# Editing an antibody Fv against a Stenotrophomonas carboxypeptidase regulatory-like domain-containing protein

The binder covered a surface of beta strands and their connecting loops, where methionine, valine, proline and phenylalanine side chains lay among polar groups and exposed backbone. This surface belonged to a carboxypeptidase regulatory-like domain-containing protein from Stenotrophomonas.

Target sequence: MAALVLWLAAGIASAAQVRGRVDFYGPSGVFPMVNAQVMLCAAPGACPAATVTGADGMYYLQIPPGNYLLVINGMTKQQLQVPNVPLFDVPPLPGNR

Starting Fv: VH: QVQLVQSGAEVKKPGASVKVSCKASGYTFDDANMHWVRQAPGQGLEWIGKILVLVGFTHFNQKFEDRATLTVDRSTSTVYMELSSLRSEDTAVYYCAKEGDQGMDYWGQGTTVTVSS VL: DIQMTQSPSSLSASVGDRVTITCRTSGNIYENLAWYQQKPGKAPKLLIYNADDLEDAVPSRFSGSGSGTDYTLTISSLQPEDFATYYCQHDSAKSTTFGGGTKVEIK

A model of the two together, with the target as the first chain:
């Protein structure tokens, strides 16, 4: 009885919320990069999550745990291992470096 | 060494379309975006649009949004710019330009497109 | 969209002169500005990015400065190879705008 119920409940994977900030590095300081396109890609052309940064340079994405390319304005910035957690904070990244 | 090699000069009649190619080499094609910029005789630089090569997204100057198309062929590391409904004022040199982390750092040799009746 | 106004539209100068070209924007561009050099019959060449960062292999006589809506390209001692047209350019995530250009001619 209990073993059969456990089999029926197996295989539910939750998405993590991935969030971070995109910055523009200029001579006078660091500014939020507004309307930057942020994507998580499993492979070139295969990007299951995408968003744009707001006025504060922040982005928010939902994605299952896994390994992704973090792509900002069409350019790969890092490989990102998203763990099985409800919220995953990515350190701020320059959009122009 | 980064190189952008464009297709040859084109002569077109008004109302036709033109498709200019830009073949990239010397870097990983998916690592950079590609811009298209034109220059009419005696005039300044005019941005047409860009393609985010890795993901296939495009952004256009509003002036060209309804007539311009940008596509990629990853197997040949080539970007294409197509401009439809040509007019005499579309006569220009058309450039592709690679955008890395530091602006448009490498440019193609240019393609002259002449639109005349 | 941000509008870019370069001045002057042209200038005449001698070898050794200090040359200053300005680019004024219709709104704050937060120093996201580049400068390009173009010689007749050639593609443009990137000189300066992020307002004051020199591209590799660009001579140190070229410098950029400015903030907000006012930006400047300076050539400290003009050389024969510097007679060209210069463009400022602003890049946003979704669009790009060039200034109208400044032609630098031999006096």
């Amino acid at each position: 009885m209990a073993a059969l119920v456990l089999w029926l409940a197996a295989g539910i994977a939750s998405a993590a919320q991935v969030r971070g900030r995109v910055d523009f590095y200029g001579p006078s300081g660091v500014f939020p990069m507004v309307n930057a396109q942020v994507m998580l890609c499993a492979a070139p052309g295969a990007c299951p999550a995408a968003t744009v940064t707001g006025a504060d340079g922040m982005y928010y994405l939902q994605i299952p745990p896994g390994n992704y390319l973090l792509v900002i304005n069409g350019m790969t910035k890092q490989q990102l291992q998203v763990p099985n957690v409800p919220l995953f904070d990515v350190p701020p990244l320059p959009g122009n470096r | 060494q980064v190189q952008l090699v464009q297709s040859g000069a084109e002569v077109k009649k008004p109302g036709a379309s033109v498709k200019v190619s830009c073949k990239a080499s010397g870097y990983t094609f998916d690592d950079a975006n590609m811009h298209w910029v034109r220059q009419a005789p005696g005039q300044g630089l005019e941005w047409i649009g860009k393609i985010l090569v890795l993901v296939g997204f495009t952004h256009f100057n509003q002036k060209f949004e309804d007539r311009a198309t940008l596509t990629v062929d990853r197997s040949t590391s080539t970007v294409y710019m197509e401009l439809s409904s040509l007019r005499s004022e579309d006569t220009a040199v058309y450039y592709c330009a690679k955008e890395g982390d530091q602006g448009m750092d490498y440019w193609g040799q240019g393609t002259t497109v002449t639109v005349s009746s | 969209d941000i509008q870019m106004t370069q001045s002057p539209s042209s200038l005449s100068a001698s070898v050794g002169d200090r040359v200053t070209i300005t680019c004024r924007t219709s709104g704050n561009i937060y120093e996201n500005l580049a400068w390009y050099q173009q010689k007749p019959g050639k593609a443009p060449k990137l000189l300066i990015y992020n307002a004051d960062d020199l591209e590799d292999a660009v001579p140190s006589r070229f410098s950029g400065s400015g903030s907000g809506t006012d930006y400047t390209l300076t050539i400290s001692s003009l050389q024969p190879e510097d007679f060209a047209t210069y463009y400022c350019q602003h890049d946003s995530a979704k669009s790009t705008t060039f200034g109208g250009g400044t032609k630098v001619e031999i006096k």

Every structure and every effect on binding described here was computed, and none was measured. Binder residues carry HC or LC for the heavy or light chain, and residues without a prefix are the target's. Numbering runs sequentially along each chain.

At the start, CDR-H2 lay across Q37, M39, P44, V71, N73 and G74. CDR-H3 reached M75 and R97, while CDR-L1 covered F24, P27, S28 and F31.

## Mutant 1: HC D30E + HC L54S

HC D30E + HC L54S made the Fv far less likely to bind than the starting design, by the model, and left it without a reliable placement. HC L54 had rested against P44 and V71, its backbone hydrogen bonded to that of G45, whereas HC D30 only grazed P44 and G74. Losing the leucine's nonpolar contact seemed the likelier cause. The starting design remained the running best.

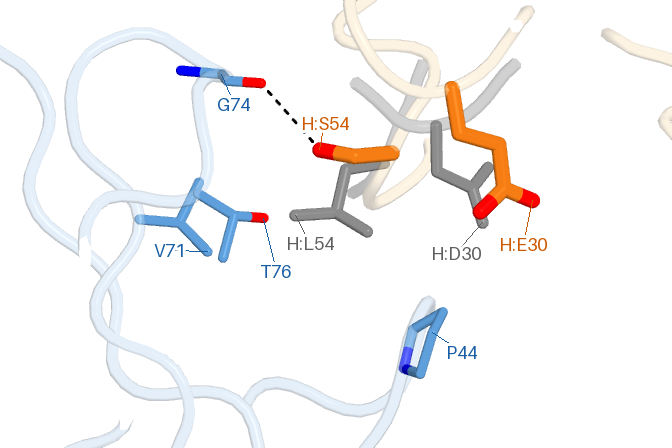
HC L54S + HC D30E near target P44, V71, G74 and T76, with old side chains gray, new ones orange and target residues blue. In every panel, a dashed line is a polar contact in that particular model; the text counts only contacts that most of the models share.

## Mutant 2: HC N33S + LC N32A

With HC N33S + LC N32A, predicted binding became much less likely, and both edits were dropped. HC N33 in CDR-H1 had hydrogen bonded to the N73 backbone, and LC N32 had leaned on F24. The shorter side chains may have failed to reach these partners, but the new complex was too uncertain to tell.

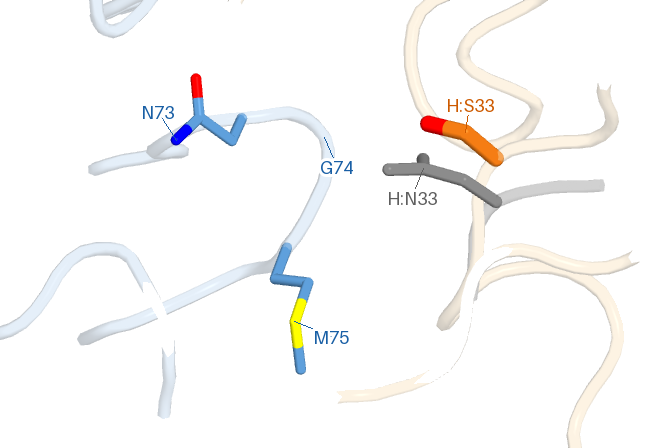
HC N33S beside target N73, G74 and M75.

## Mutant 3: HC L52F + HC V53I + HC L54Y

The model rated HC L52F + HC V53I + HC L54Y more likely to bind than the running best. HC Y54 kept the leucine's contacts, including the G45 backbone bond, and extended to C41, A43, L69 and K77. HC F52 added Q37 to the existing N73 and G74 contacts, while HC I53, like the valine before it, had no steady partner. HC D31 also gained a salt bridge to K77.

The aromatic rings probably covered this largely uncharged patch more fully than the leucines, though no edit was tested alone. All three were carried forward.

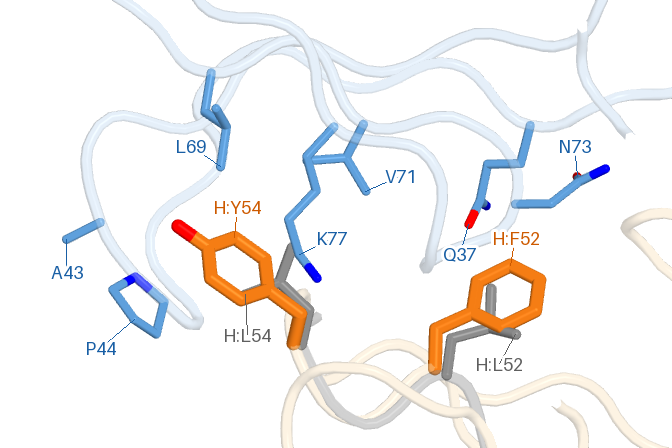
HC L54Y + HC L52F among target Q37, A43, P44, L69, V71, N73 and K77.

## Mutant 4: HC V55A + LC E31G

HC V55A + LC E31G raised the modelled likelihood of binding and became the running best. HC A55 kept M39 but gave up C47 and V71. LC E31 had contacted P27, S28 and F31, with hydrogen bonds to S28, whereas the glycine merely brushed F24 and P27. HC N33 also lost contact with M75.

These losses did not explain the gain. However, HC F52 and HC F57 both picked up M39, so the smaller residues may have let CDR-H2 settle around that methionine.

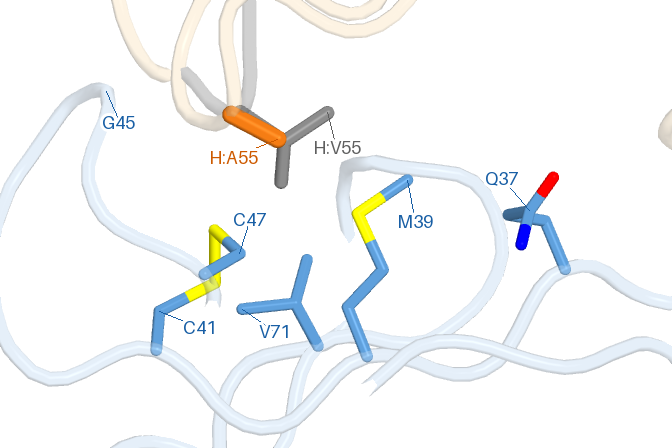
HC V55A with target Q37, M39, C47 and V71.

## Mutant 5: HC D30T + HC F57K + LC Y30K

Combining HC D30T + HC F57K + LC Y30K gave a design more likely to bind, by the model. HC K57 retained the phenylalanine's contact with M39 and formed a hydrogen bond to Q37. LC K30 lay against both F24 and F31, where the tyrosine had met only F31. Lysine may have suited both sites because its long hydrocarbon stem can pack while its tip stays free for polar partners or water.

HC T30 only skimmed T76, and the K77 contacts of HC D30, HC D31 and HC Y54 disappeared. Meanwhile HC Y54 gained T76, HC D101 gained R97 and LC K94 gained Q37, to which HC H59 lost its hydrogen bond. The three edits entered the running best together.

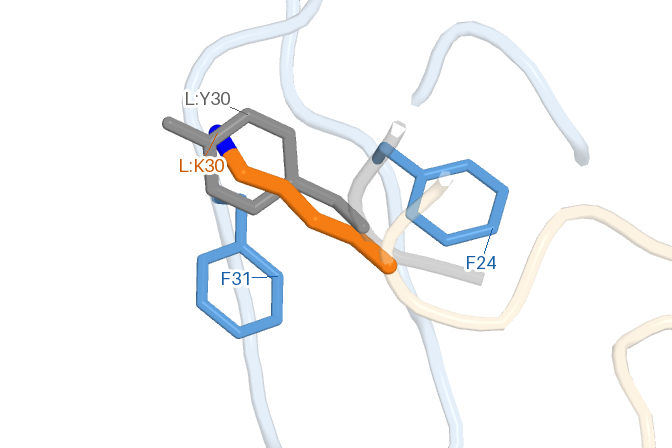
LC Y30K next to target F24 and F31.

## Mutant 6: HC T30F + HC F52Y

HC T30F + HC F52Y was computed to be less likely to bind and was set aside. HC F30 found P44, but HC Y52 lacked the phenylalanine's M39 contact, and HC K57 lost its bond to Q37. The added hydroxyl may have fitted poorly near the methionine, although the new ring in CDR-H1 could also have contributed.

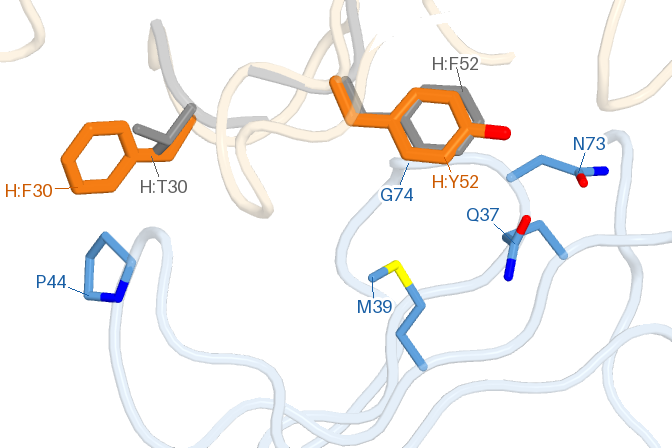
HC F52Y + HC T30F with target Q37, M39, P44, N73 and G74.

## Mutant 7: HC A55H + HC D101L

After HC A55H + HC D101L, the model considered binding far less likely, so neither edit was kept. No dependable complex emerged. Histidine may have crowded M39 where alanine and valine had fitted, while leucine removed a negative charge from beside R97.

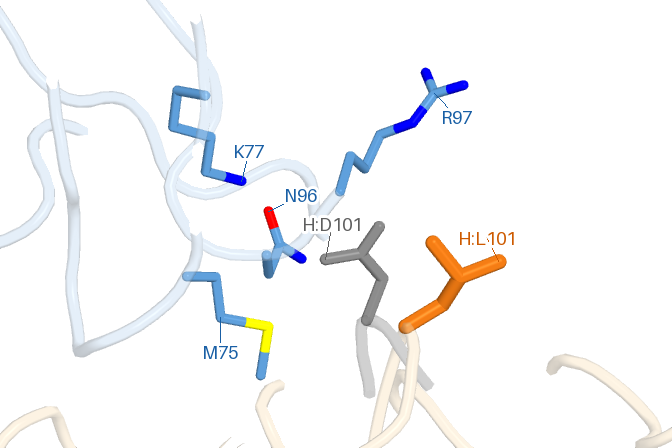
HC D101L laid onto the earlier design's pose, near target M75, K77, N96 and R97.

## Mutant 8: HC F52L + LC G31E

HC F52L + LC G31E, which restored two starting residues, lowered the predicted chance of binding and was discarded. HC L52 held Q37, N73 and G74 but missed M39, and HC K57 and LC K94 lost their interactions with Q37. LC E31 recovered a hydrogen bond to S28, and the salt bridge from HC D31 to K77 returned. Those polar gains apparently counted for less than the fit around M39 and Q37.

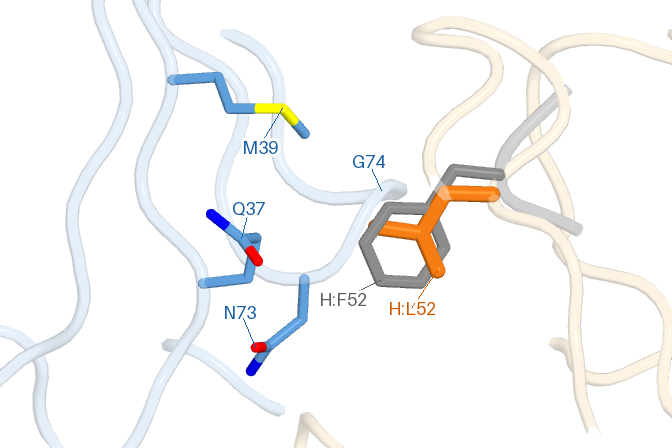
HC F52L facing target Q37, M39, N73 and G74.

## Mutant 9: HC D101Y + LC K30E + LC G31L

By the model, HC D101Y + LC K30E + LC G31L was less likely to bind, and the running best stood. HC Y101 exchanged R97 for M75, K77 and N96. LC E30 made a backbone hydrogen bond to R97, which LC L31 grazed and LC N32 now contacted instead of F24. CDR-L1 had thus left its phenylalanine partners, a plausible source of the decline.

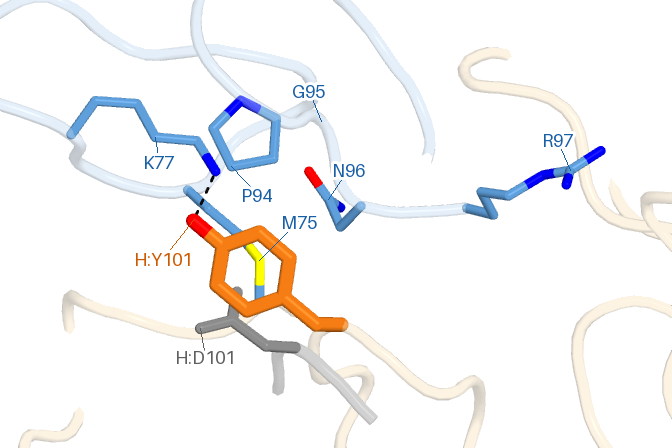
HC D101Y amid target M75, K77, N96 and R97.

## Mutant 10: HC Y54E + HC E99G

The computed likelihood of binding fell sharply with HC Y54E + HC E99G, which gave no trustworthy structure and was dropped. Glutamate put a charge where tyrosine had covered nonpolar P44, L69 and V71, and glycine removed the CDR-H3 side chain resting on M75. Either could have been costly.

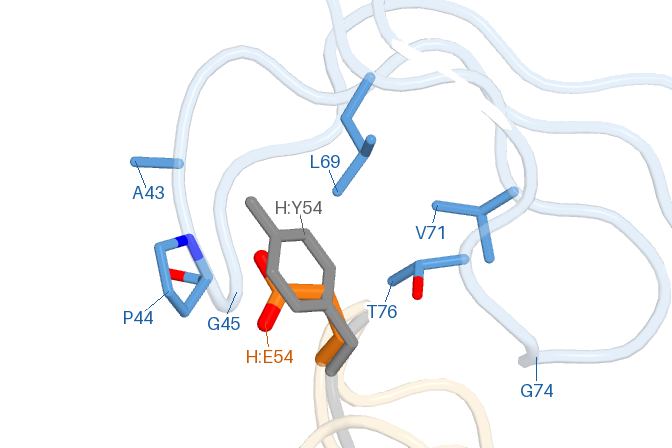
HC Y54E superimposed on the earlier design's pose, with target A43, P44, G45, L69, V71 and T76.

## Mutant 11: HC Y54N + HC D101E

HC Y54N + HC D101E left the Fv much less likely to bind in the model and was not retained. HC N54 kept V71 and the G45 backbone bond and added a hydrogen bond to the G74 backbone, but it lost C41, A43, P44, L69 and T76. HC K57 also came off M39. HC E101 stayed on R97 and gained a salt bridge to K77. The new polar bonds seemed unable to replace the ring's broad coverage.

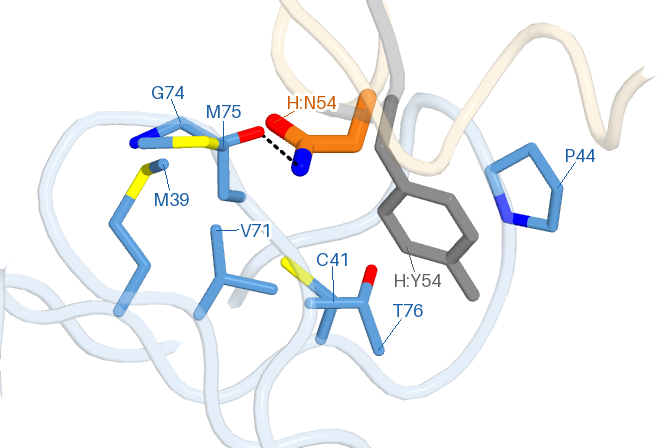
HC Y54N near target M39, C41, P44, V71, G74 and T76.

## Mutant 12: LC K30N + LC D52I

LC K30N + LC D52I was about as likely to bind as the running best, by the model, and did not replace it. LC N30 preserved the F24 and F31 contacts, and LC I52 in CDR-L2 sat against P27, which the aspartate had scarcely reached. The hydrogen bond to Q37 passed from HC K57 to HC H59, suggesting that the lysine's bond was not itself essential.

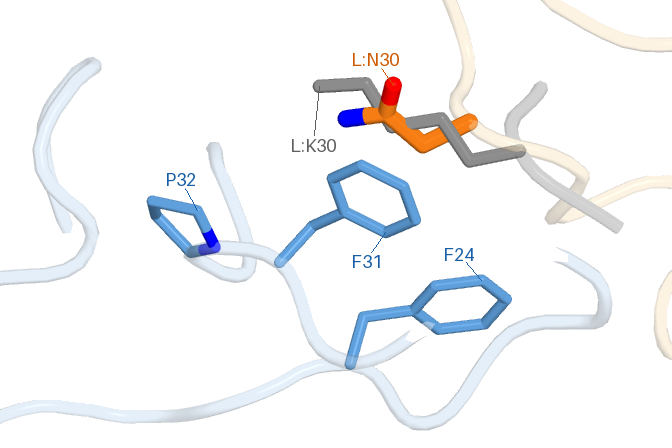
LC K30N alongside target F24, F31 and P32.

## Mutant 13: HC E99W + LC K30F + LC N32L

For HC E99W + LC K30F + LC N32L, binding was predicted to be far less likely, and the edits were abandoned. The old polar side chains had lain on M75, F24 and F31, yet their hydrophobic replacements produced no credible complex. Added bulk or lost polarity may have disturbed the loops.

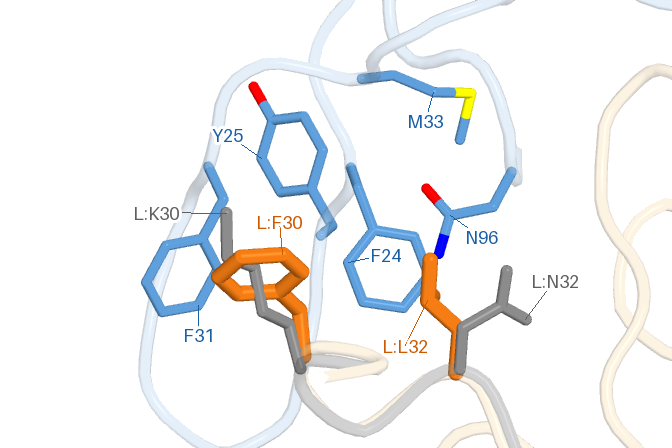
LC K30F + LC N32L overlaid on the earlier design's pose, by target F24, Y25, F31, M33 and N96.

## Mutant 14: HC N33L + LC A51D

HC N33L + LC A51D steeply reduced the modelled chance of binding, leaving the running best unchanged. The mutant could not be placed reliably. HC N33 had touched G74 and bonded to the N73 backbone, a bond that a leucine side chain cannot make. LC A51 had only brushed P27, so the asparagine was the stronger suspect, though the new charge could not be excluded.

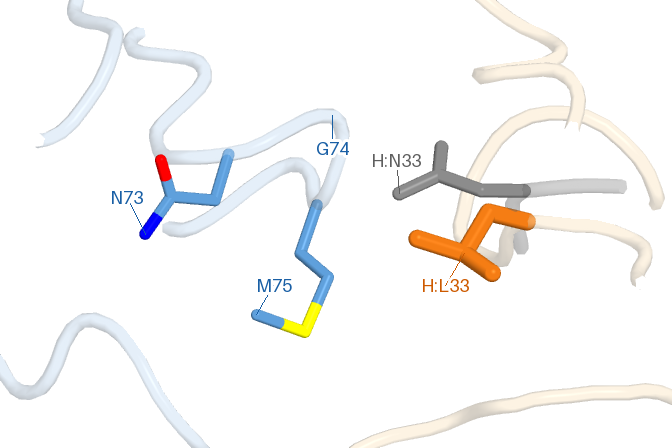
HC N33L close to target N73, G74 and M75.

## Mutant 15: HC F52D + HC E99I + HC D101L

The model found HC F52D + HC E99I + HC D101L far less likely to bind, and it was not adopted. Aspartate replaced the ring spanning Q37, M39, N73 and G74, while CDR-H3 lost its acidic residues beside M75 and R97. Without a dependable structure, these effects could not be separated.

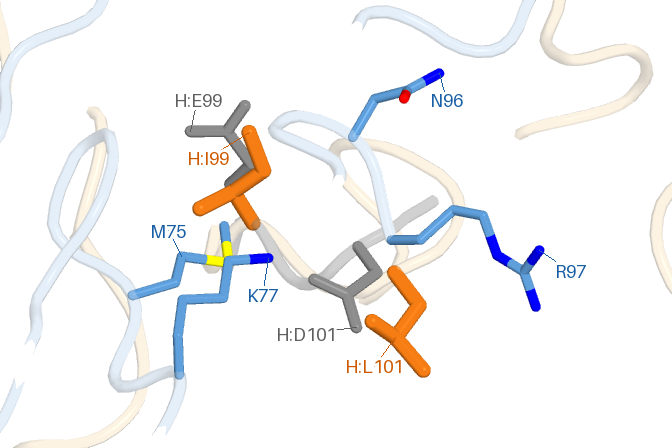
HC D101L + HC E99I mapped onto the earlier design's pose, with target M75, K77, N96 and R97.

## The final design

Mutant 5 was the overall best, carrying HC D30T + HC L52F + HC V53I + HC L54Y + HC V55A + HC F57K + LC Y30K + LC E31G. By the model, it was far more likely to bind than the starting Fv, and its interface was predicted with confidence.

Final Fv: VH: QVQLVQSGAEVKKPGASVKVSCKASGYTFTDANMHWVRQAPGQGLEWIGKIFIYAGKTHFNQKFEDRATLTVDRSTSTVYMELSSLRSEDTAVYYCAKEGDQGMDYWGQGTTVTVSS VL: DIQMTQSPSSLSASVGDRVTITCRTSGNIKGNLAWYQQKPGKAPKLLIYNADDLEDAVPSRFSGSGSGTDYTLTISSLQPEDFATYYCQHDSAKSTTFGGGTKVEIK

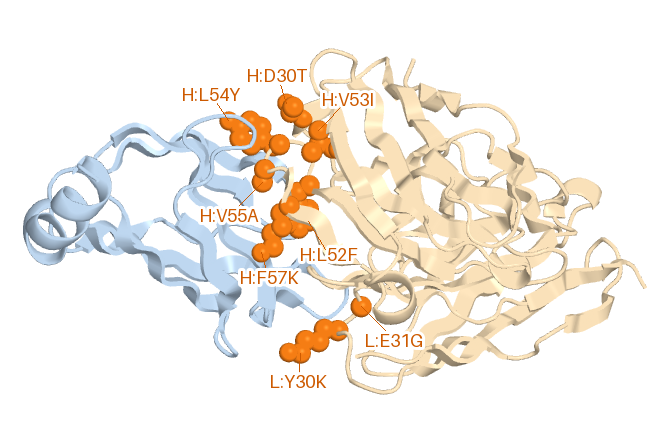
The whole final complex, with the target pale blue, the binder pale orange and side chains that differ from the start as orange spheres.

## What the predictions favored

Because edits always came in groups, preferences at single positions remained inferences. The predictions favored an interface centered on CDR-H2: tyrosine at HC 54 over P44, L69 and V71, phenylalanine at HC 52 reaching M39, a small residue at HC 55, and a long side chain such as lysine at HC 57 across M39 and Q37. Around that core, they favored keeping HC N33 for the N73 backbone, HC E99 and HC D101 beside M75 and R97, and LC N32 on F24. Glycine suited LC 31, and either lysine or asparagine served at LC 30.

They disfavored mutants with small polar or acidic residues in place of the CDR-H2 rings, leucine or tyrosine for HC F52, bulk at HC 55, or large hydrophobic replacements in CDR-H3 and CDR-L1. Extra polar bonds to K77 or S28 did not make up for lost coverage of the nonpolar surface around M39, P44 and V71.